The target is a surface antigen domain-containing protein from Acidocella aminolytica.

Target sequence: MSGIPTGVMTSGDWSAFQAAAQKLLGEMPSTLGQHQDWKGPSGASGTLTIERIYEKDDMPCRTLGSVFNTKTNPGTYQYKLNMCRDSKGEWKILS

Starting minibinder sequence: QFTFEIEVYYSGSNWEDLFKAMDKFLVSGSKIIKALQKGKISKKKAKKLKKKAKKDFKELLKKLQ

Folding the sequences together gives this model.
Amino acid sequence: MSGIPTGVMTSGDWSAFQAAAQKLLGEMPSTLGQHQDWKGPSGASGTLTIERIYEKDDMPCRTLGSVFNTKTNPGTYQYKLNMCRDSKGEWKILS
Amino acid sequence: QFTFEIEVYYSGSNWEDLFKAMDKFLVSGSKIIKALQKGKISKKKAKKLKKKAKKDFKELLKKLQ
């Protein structure tokens, strides 16, 4: 595991975030508004939501909205991740 | 009330590179919010710094691809 920064979120927090994303993307059928909560070991927490369902280059794709807070960072953060599933069934972040 | 939002388009499959970039954005956001809460910068200045932080994040993602 390369050195993931620990100033705001720990590697365990990011692992919890990643696990929630993969769990949400693995549920079938996918539905707009479907969500998955997560909590990291340092107290970071959030919710991932399917905000868009689409296809690109014959791959199923999703936009995941992420809203989360951390213990060490005031405020609320939102990321929107665009991911597509490859032929092996693995979700990759779209270019 | 003061939130940071960004849309991520990233071509790599390496979650660690993505998380490094996202964490840098969080660090920048933390600094801005703390300065605003302490009264060291105005809300107008905080908005300018937020815009710059978003631009820097997008440029970092582009370099990681």
């Amino acid at each position: 595991m390369s050195g993931i920064p620990t100033g705001v979120m720990t590697s365990g927090d990011w692992s919890a975030f990643q696990a929630a994303a993969q769990k949400l993307l693995g549920e079938m059928p996918s539905t707009l508004g479907q969500h998955q909560d997560w909590k990291g070991p340092s107290g970071a927490s959030g919710t991932l939501t399917i905000e868009r369902i689409y296809e690109k280059d014959d791959m199923p794709c999703r936009t995941l909205g992420s809203v989360f807070n951390t213990k060490t960072n005031p405020g609320t953060y939102q990321y929107k991740l665009n991911m597509c599933r490859d032929s092996k069934g693995e979700w990759k972040i779209l270019s | 009330q003061f939130t940071f939002e960004i849309e991520v388009y990233y071509s790599g499959s390496n979650w660690e590179d993505l998380f490094k970039a996202m964490d840098k954005f969080l660090v920048s956001g933390s600094k801005i919010i703390k300065a605003l809460q302490k009264g060291k910068i105005s809300k107008k200045k905080a908005k300018k710094l937020k815009k710059k932080a978003k631009k820097d994040f997008k440029e970092l993602l582009k370099k990681l691809q």

All structures and all effects on binding described here come from computation, not from measurement.

The first variant combines K20I and I33V, and predicted binding is unchanged from the starting design, which remains the baseline. Both positions lie on the binder's first helix. Ile20 rests against target Pro5 as the lysine does, and Val33 keeps the contact that isoleucine makes with target Pro74, so neither proline appears to discriminate between these side chains.

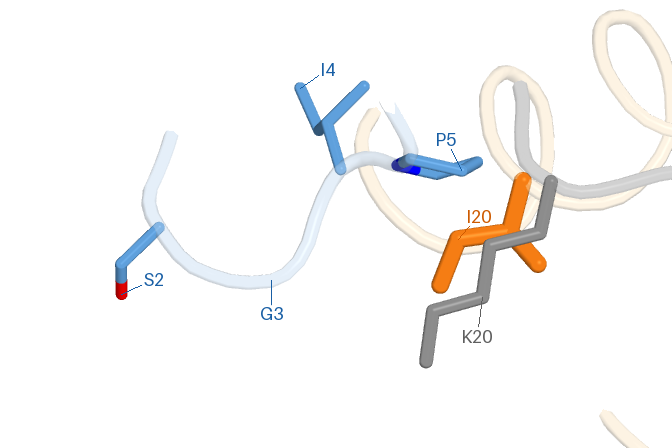
K20I is shown beside target Ile4 and Pro5, with the old side chain gray, the new one orange and target residues blue. Throughout, dashed lines are the polar contacts of just the one model drawn; the description keeps to bonds found in a majority of the models.

With F2M and L26M, the design ranks higher and becomes the baseline. Binder Phe2 only grazes the target, whereas Met2 forms a backbone hydrogen bond with target Thr76, extending the pairing between binder and target strands. On the first helix, Met26 keeps leucine's contacts with target Val8, Trp14, Phe68, Tyr77 and Tyr79, gives up Met9, and adds a backbone hydrogen bond to Tyr77. A flexible methionine may suit this aromatic cluster, although neither change is tested alone.

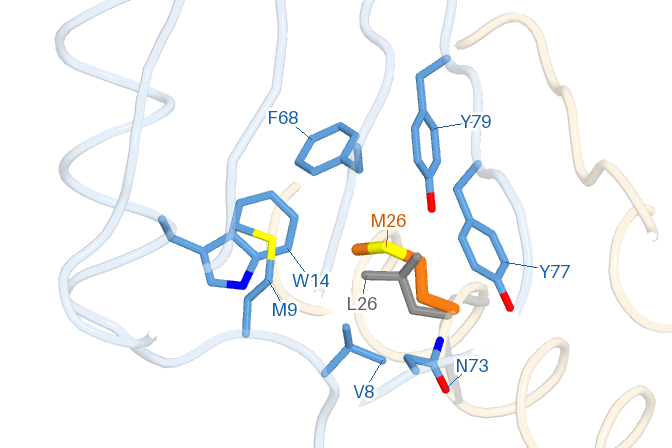
L26M is shown among target Val8, Trp14, Phe68, Tyr77 and Tyr79.

Y9T, D23V and S30I together leave predicted binding about the same and are not kept. In the binder's loop, Thr9 still touches target Asn82. On the helix, Val23 replaces aspartate's hydrogen bonds to the backbone of target Val8 and Met9 with packing against Pro5 and Met9. Binder Ile30 likewise trades a hydrogen bond to target Asn73 for packing. The added nonpolar contact may offset the lost polar bonds.

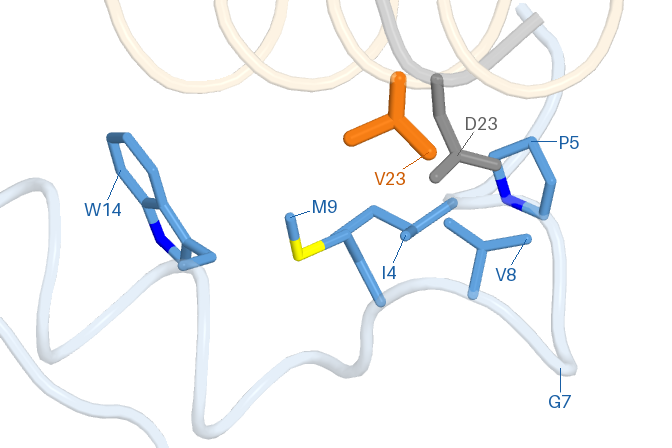
D23V is shown with target Pro5, Val8, Met9 and Trp14.

The combination of G12Y, L18I and M26R is expected to reduce affinity, so the baseline stands. The binder docks differently, with Tyr12 against target Gln18, Gln22, Leu25 and Trp91, and Ile18 still against target Ile93. Binder Arg26 retains only Tyr77 of the target's aromatic cluster and bonds to the backbone of target Ser2. A charge is plausibly unwelcome in that cluster, but the bulk added at position 12 could also move the binder.

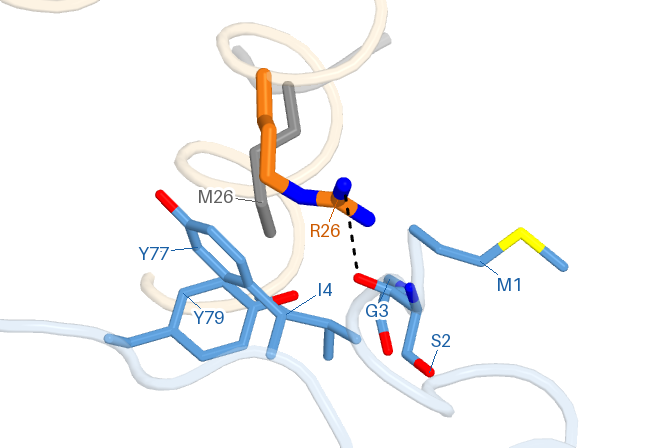
M26R is shown near target Ser2, Tyr77 and Tyr79, with the old binder laid onto the new pose.

A variant carrying V8I and V27M ranks level with the baseline and is set aside. On the binder's strand, Ile8 packs against target Tyr79 and Leu81 as valine does, and adds backbone pairing with Asn82. On the helix, Met27 extends the contact with target Gly7 to the neighbouring Val8, without evident benefit.

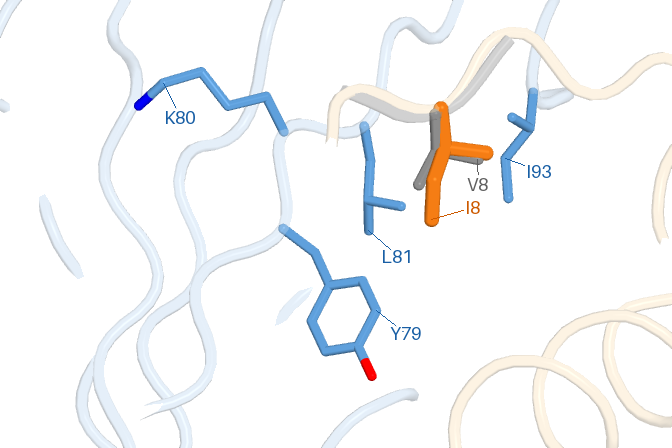
Binder change V8I is shown with target Tyr79, Lys80, Leu81 and Ile93.

Y10E alone is expected to enhance affinity, and it is carried forward. In the binder's loop, Tyr10 packs against target Ile93 and pairs with the backbone of Leu94, whereas Glu10 makes little contact. The gains appear elsewhere: binder Gly12 pairs with the backbone of target Ile93, binder Trp15 reaches target Gln22, and binder Leu18 reaches target Leu81. Removing the ring probably lets the loop and helix settle more closely.

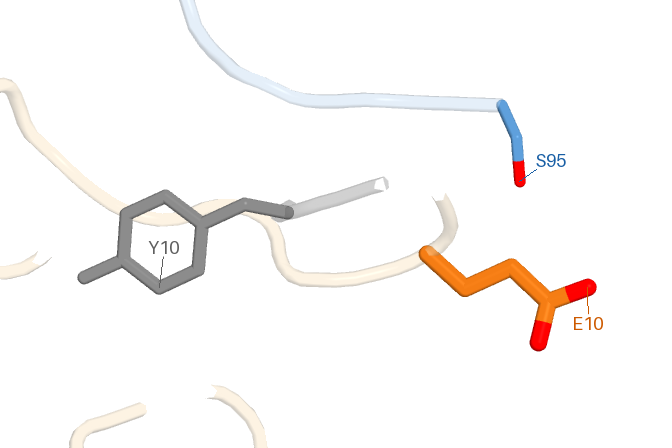
Y10E is shown near target Ser95, with the old binder laid onto the new pose.

With K34R, predicted binding is unchanged, and lysine stays. Either long, positively charged side chain at this position on the binder's first helix lies against target Pro74.

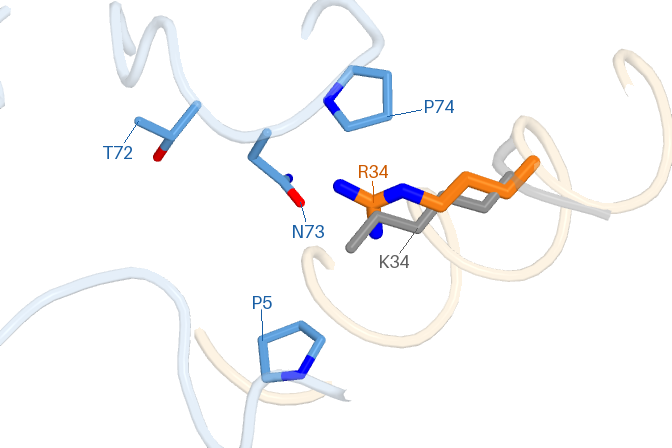
K34R is shown beside target Thr72, Asn73 and Pro74.

Pairing I6V with K20I also makes no appreciable difference to the ranking, and neither change is adopted. Binder Val6 preserves the strand's backbone bonds to target Gln78 and Lys80 and its packing against Tyr79, suggesting that isoleucine's extra carbon is dispensable. Binder Ile20 merely brushes target Gly3 and Pro5.

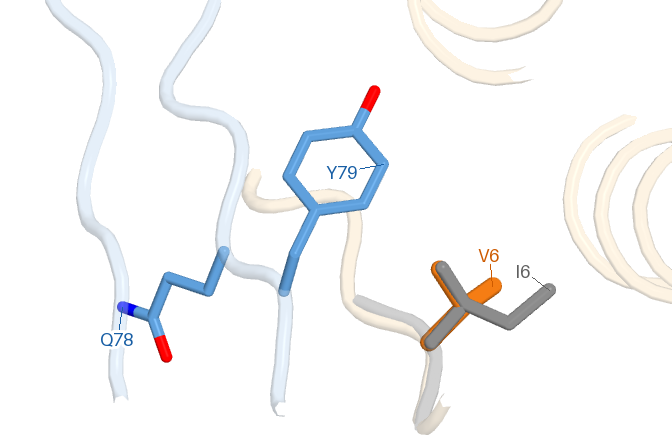
I6V is shown with target Gln78 and Tyr79.

When F4L, Y9H and E10D are made together, predicted binding is improved, and all three enter the baseline. Binder Leu4 keeps phenylalanine's strand pairing and its contact with target Tyr77, while His9 still touches target Asn82. Unlike the loosely placed glutamate, Asp10 forms a salt bridge with target Lys56 and pairs with the backbone of Ser95. Binder Ser13 also gains a backbone bond to target Ile93. The shorter acid seems to fit this loop well, though its share of the gain is not isolated.

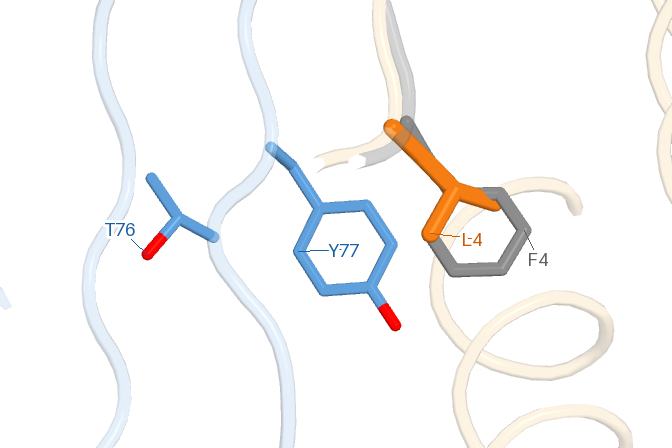
F4L is shown beside target Thr76 and Tyr77.

The variant with T3H and D23Q ranks far lower and is discarded. Binder Thr3 packs against target Thr76 and Gln78, but His3 scarcely reaches them, and the adjacent Leu4 loses its backbone bond to Thr76. Binder Gln23 bonds to target Met9 and Trp14 but lacks aspartate's bond to the backbone of target Val8. Since valine is tolerated at position 23 in an earlier combination, a loosened strand is a plausible cause, though glutamine may contribute.

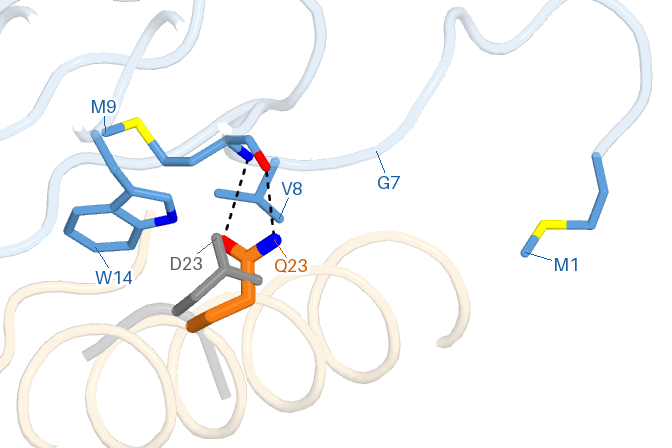
D23Q is shown with target Gly7, Val8, Met9 and Trp14.

G12Q, M22I and G29L are jointly expected to reduce affinity greatly, and the baseline is retained. Binder Gln12 bonds to target Gln18 in place of glycine's backbone pairing with Ile93. Binder Ile22 keeps methionine's aromatic neighbours but loses a backbone bond to target Tyr79, and Leu29 presses against target Tyr77, which glycine hardly meets. The binder shifts, and its Met2 and Thr3 lose their hold on the target strand. Any of these altered shapes could drive the movement.

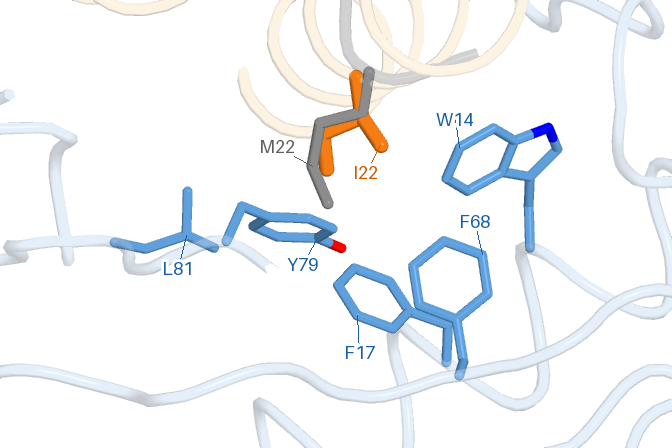
M22I is shown among target Trp14, Phe17, Phe68 and Tyr79.

Predicted binding is sharply reduced by F19L, M22I and D23S, which are not kept. On the binder's helix, Leu19 loses target Gln18 and touches Met1 and Ile4, while Ile22 loses target Phe17 and Phe68. Binder Ser23 bonds to the target backbone at Pro5 instead of Val8 and Met9, and the salt bridge from binder Asp10 disappears. The helix appears to fit the aromatic surface less well, with no single change demonstrably responsible.

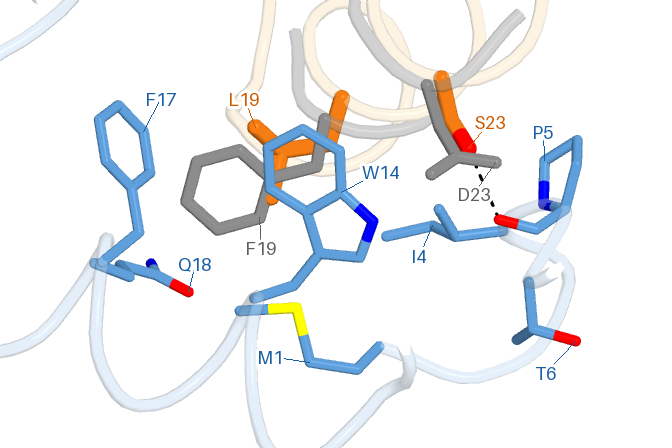
D23S and F19L are shown with target Ile4, Pro5, Trp14, Phe17 and Gln18.

Introducing S11I, W15L and G29W puts the design far below the baseline, which stays in place. No reliable bound arrangement emerges, so the new contacts are unknown. In the baseline, binder Trp15 spans target Gln18, Ala21, Gln22, Leu25 and Met83, a surface that leucine would probably cover poorly. Disturbing the backbone bond from binder Ser11 to target Ile93, or adding a large ring near target Tyr77, could also matter.

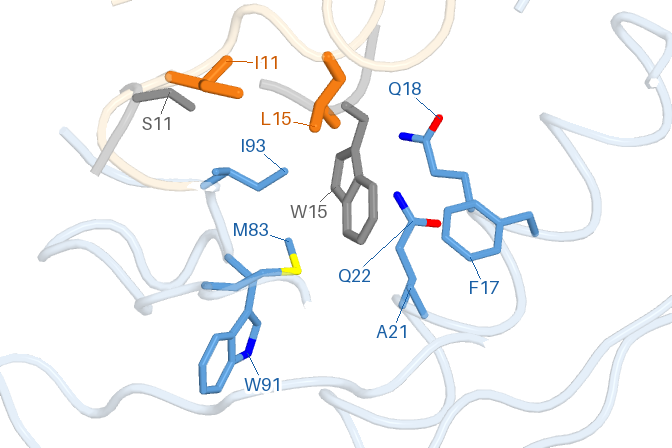
W15L and S11I are shown with target Gln18, Ala21, Gln22, Met83 and Ile93.

L4T, H9Y and S11N bring a large drop in predicted binding and are dropped. Binder Thr4 loses leucine's packing against target Tyr77 and its backbone bond to Thr76. In the loop, Tyr9 adds contact with target Ser95, but Asn11 lacks serine's backbone pairing with target Ile93. Binder Val8 also loses its pairing with target Asn82, so the strand seems to weaken at both ends.

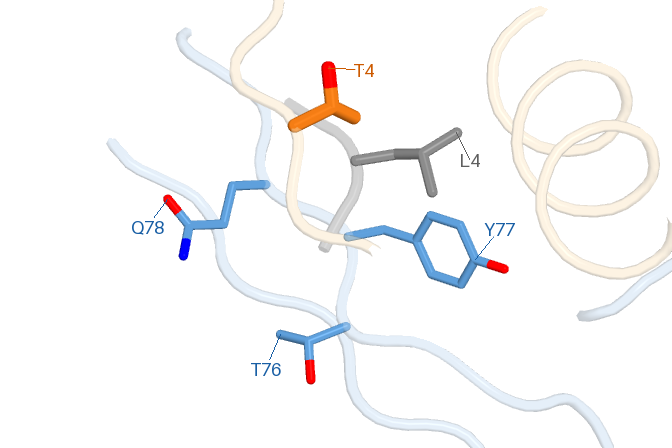
L4T is shown beside target Thr76, Tyr77 and Gln78.

On its own, V8L ranks far lower, and valine is retained. Binder Val8 pairs with target Lys80 and Asn82 and packs against Leu81 and Ile93, whereas Leu8 pairs with target Ser95. The strand slips out of register, bringing binder Met2 opposite target Gln78 and binder Leu4 opposite target Lys80. Valine and the previously tolerated isoleucine both branch at the beta carbon, which favors strand geometry, and leucine's different shape may explain the slip.

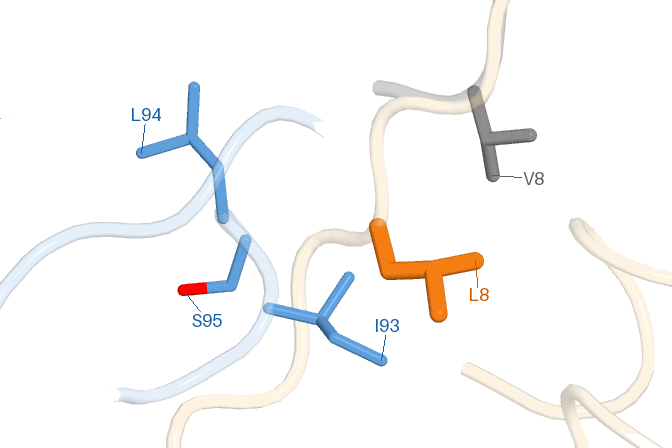
Binder change V8L is shown near target Ile93, Leu94 and Ser95, with the old binder laid onto the new pose.

The set L4F, K20I and K43L is expected to enhance affinity and becomes the baseline. Binder Phe4 has the same partners as leucine, and neither position 20 nor position 43, on the second helix, holds a stable target contact before or after. Elsewhere, binder Asp23 gains a hydrogen bond to target Trp14, and binder Met26 a backbone bond to target Asn73. Contacts at the changed positions do not explain the improvement.

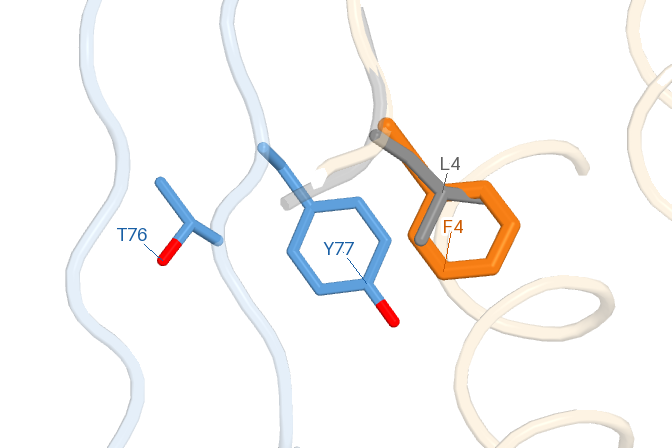
L4F is shown beside target Thr76 and Tyr77.

With S11A and K34R, predicted binding is greatly reduced, and neither is kept. Binder Ala11 touches target Ile93 but lacks serine's backbone bond to it, and binder Asp10 and Ser13 lose their backbone pairing too. Binder Arg34 stays against target Pro74 and adds a bond to the backbone of Thr72. Because K34R alone is neutral on an earlier baseline, the disturbed loop is the likelier cause.

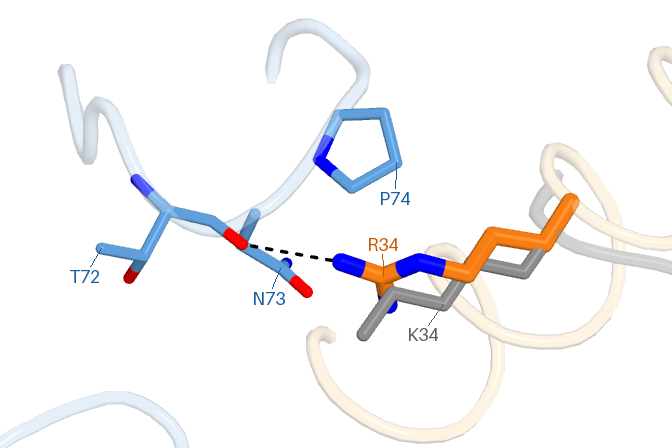
K34R is shown with target Thr72, Asn73 and Pro74.

A variant combining D10E, S11A and K34R ranks far lower as well, leaving the baseline intact. Binder Ala11 and Arg34 behave as in the preceding variant, while Glu10 loses aspartate's salt bridge to target Lys56 and its pairing with Ser95. Binder His9 pairs with that serine instead, suggesting a displaced loop.

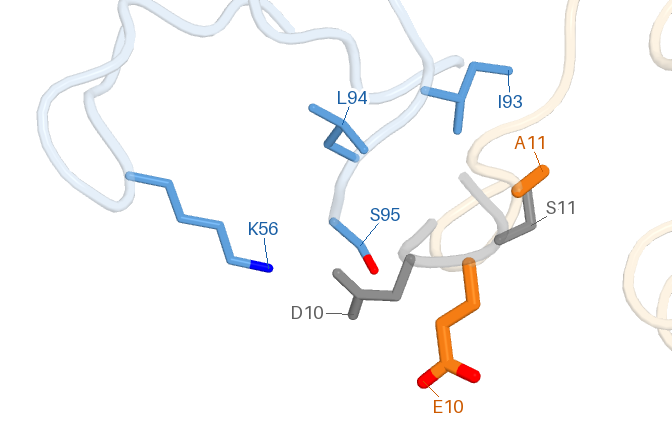
D10E and S11A are shown with target Lys56, Ile93, Leu94 and Ser95.

D10E and K34R, with Ser11 left in place, are still expected to reduce affinity greatly and are not adopted. Binder Glu10 again misses target Lys56, and binder Ser11 and Ser13 lose their backbone bonds to target Ile93. Glutamate improves on tyrosine earlier, yet seems too long to organize the loop as aspartate does. Binder Arg34 again bonds to target Thr72, and its presence in all three of these variants means that a contribution cannot be excluded.

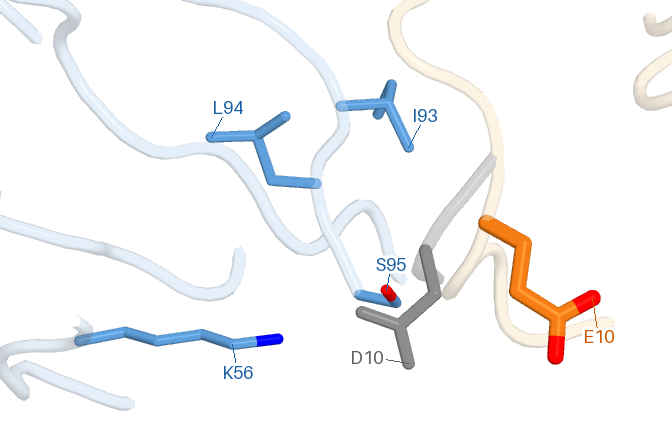
D10E is shown with target Lys56, Ile93, Leu94 and Ser95.

The best design overall is the baseline reached with L4F, K20I and K43L. It differs from the start by F2M, Y9H, Y10D, K20I, L26M and K43L, ranks far higher, and has a confidently predicted interface.

Final sequence: QMTFEIEVHDSGSNWEDLFIAMDKFMVSGSKIIKALQKGKISLKKAKKLKKKAKKDFKELLKKLQ

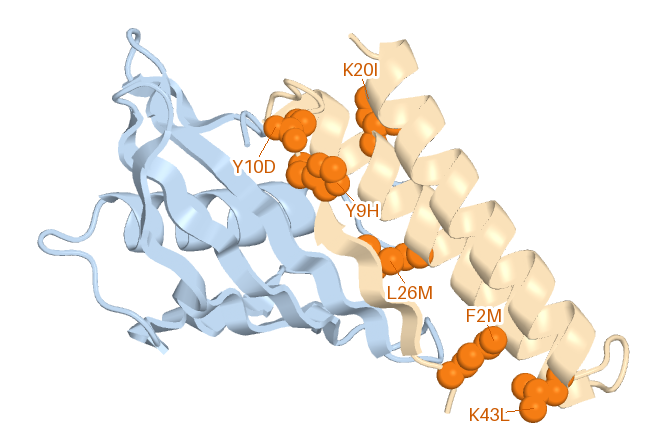
The final complex is shown with the target pale blue, the binder pale orange and the side chains that differ from the start as orange spheres.

The predictions favor a binder whose residues 2 to 8 pair in register with the target strand from Thr76 to Asn82. This segment does well with Met2 and Thr3, phenylalanine or leucine at position 4, and valine or isoleucine at positions 6 and 8. In the following loop, they favor the compact Asp10, Ser11, Gly12 and Ser13, whose backbones engage target Ile93 and Ser95 while the aspartate reaches target Lys56.

On the binder's first helix, the favored pattern places Trp15 across the target helix and Met83, and Phe19, Met22 and Met26 against the aromatic surface around target Trp14, with binder Asp23 hydrogen bonding at its edge. Binder positions 20, 27 and 33 appear more permissive. The clearest change to avoid is leucine at position 8. Evidence from combined changes also argues against lengthening Asp10, replacing Ser11, adding bulk at Gly12 or Gly29, shrinking Trp15 or Phe19, branching at position 22, and placing a charge at position 26.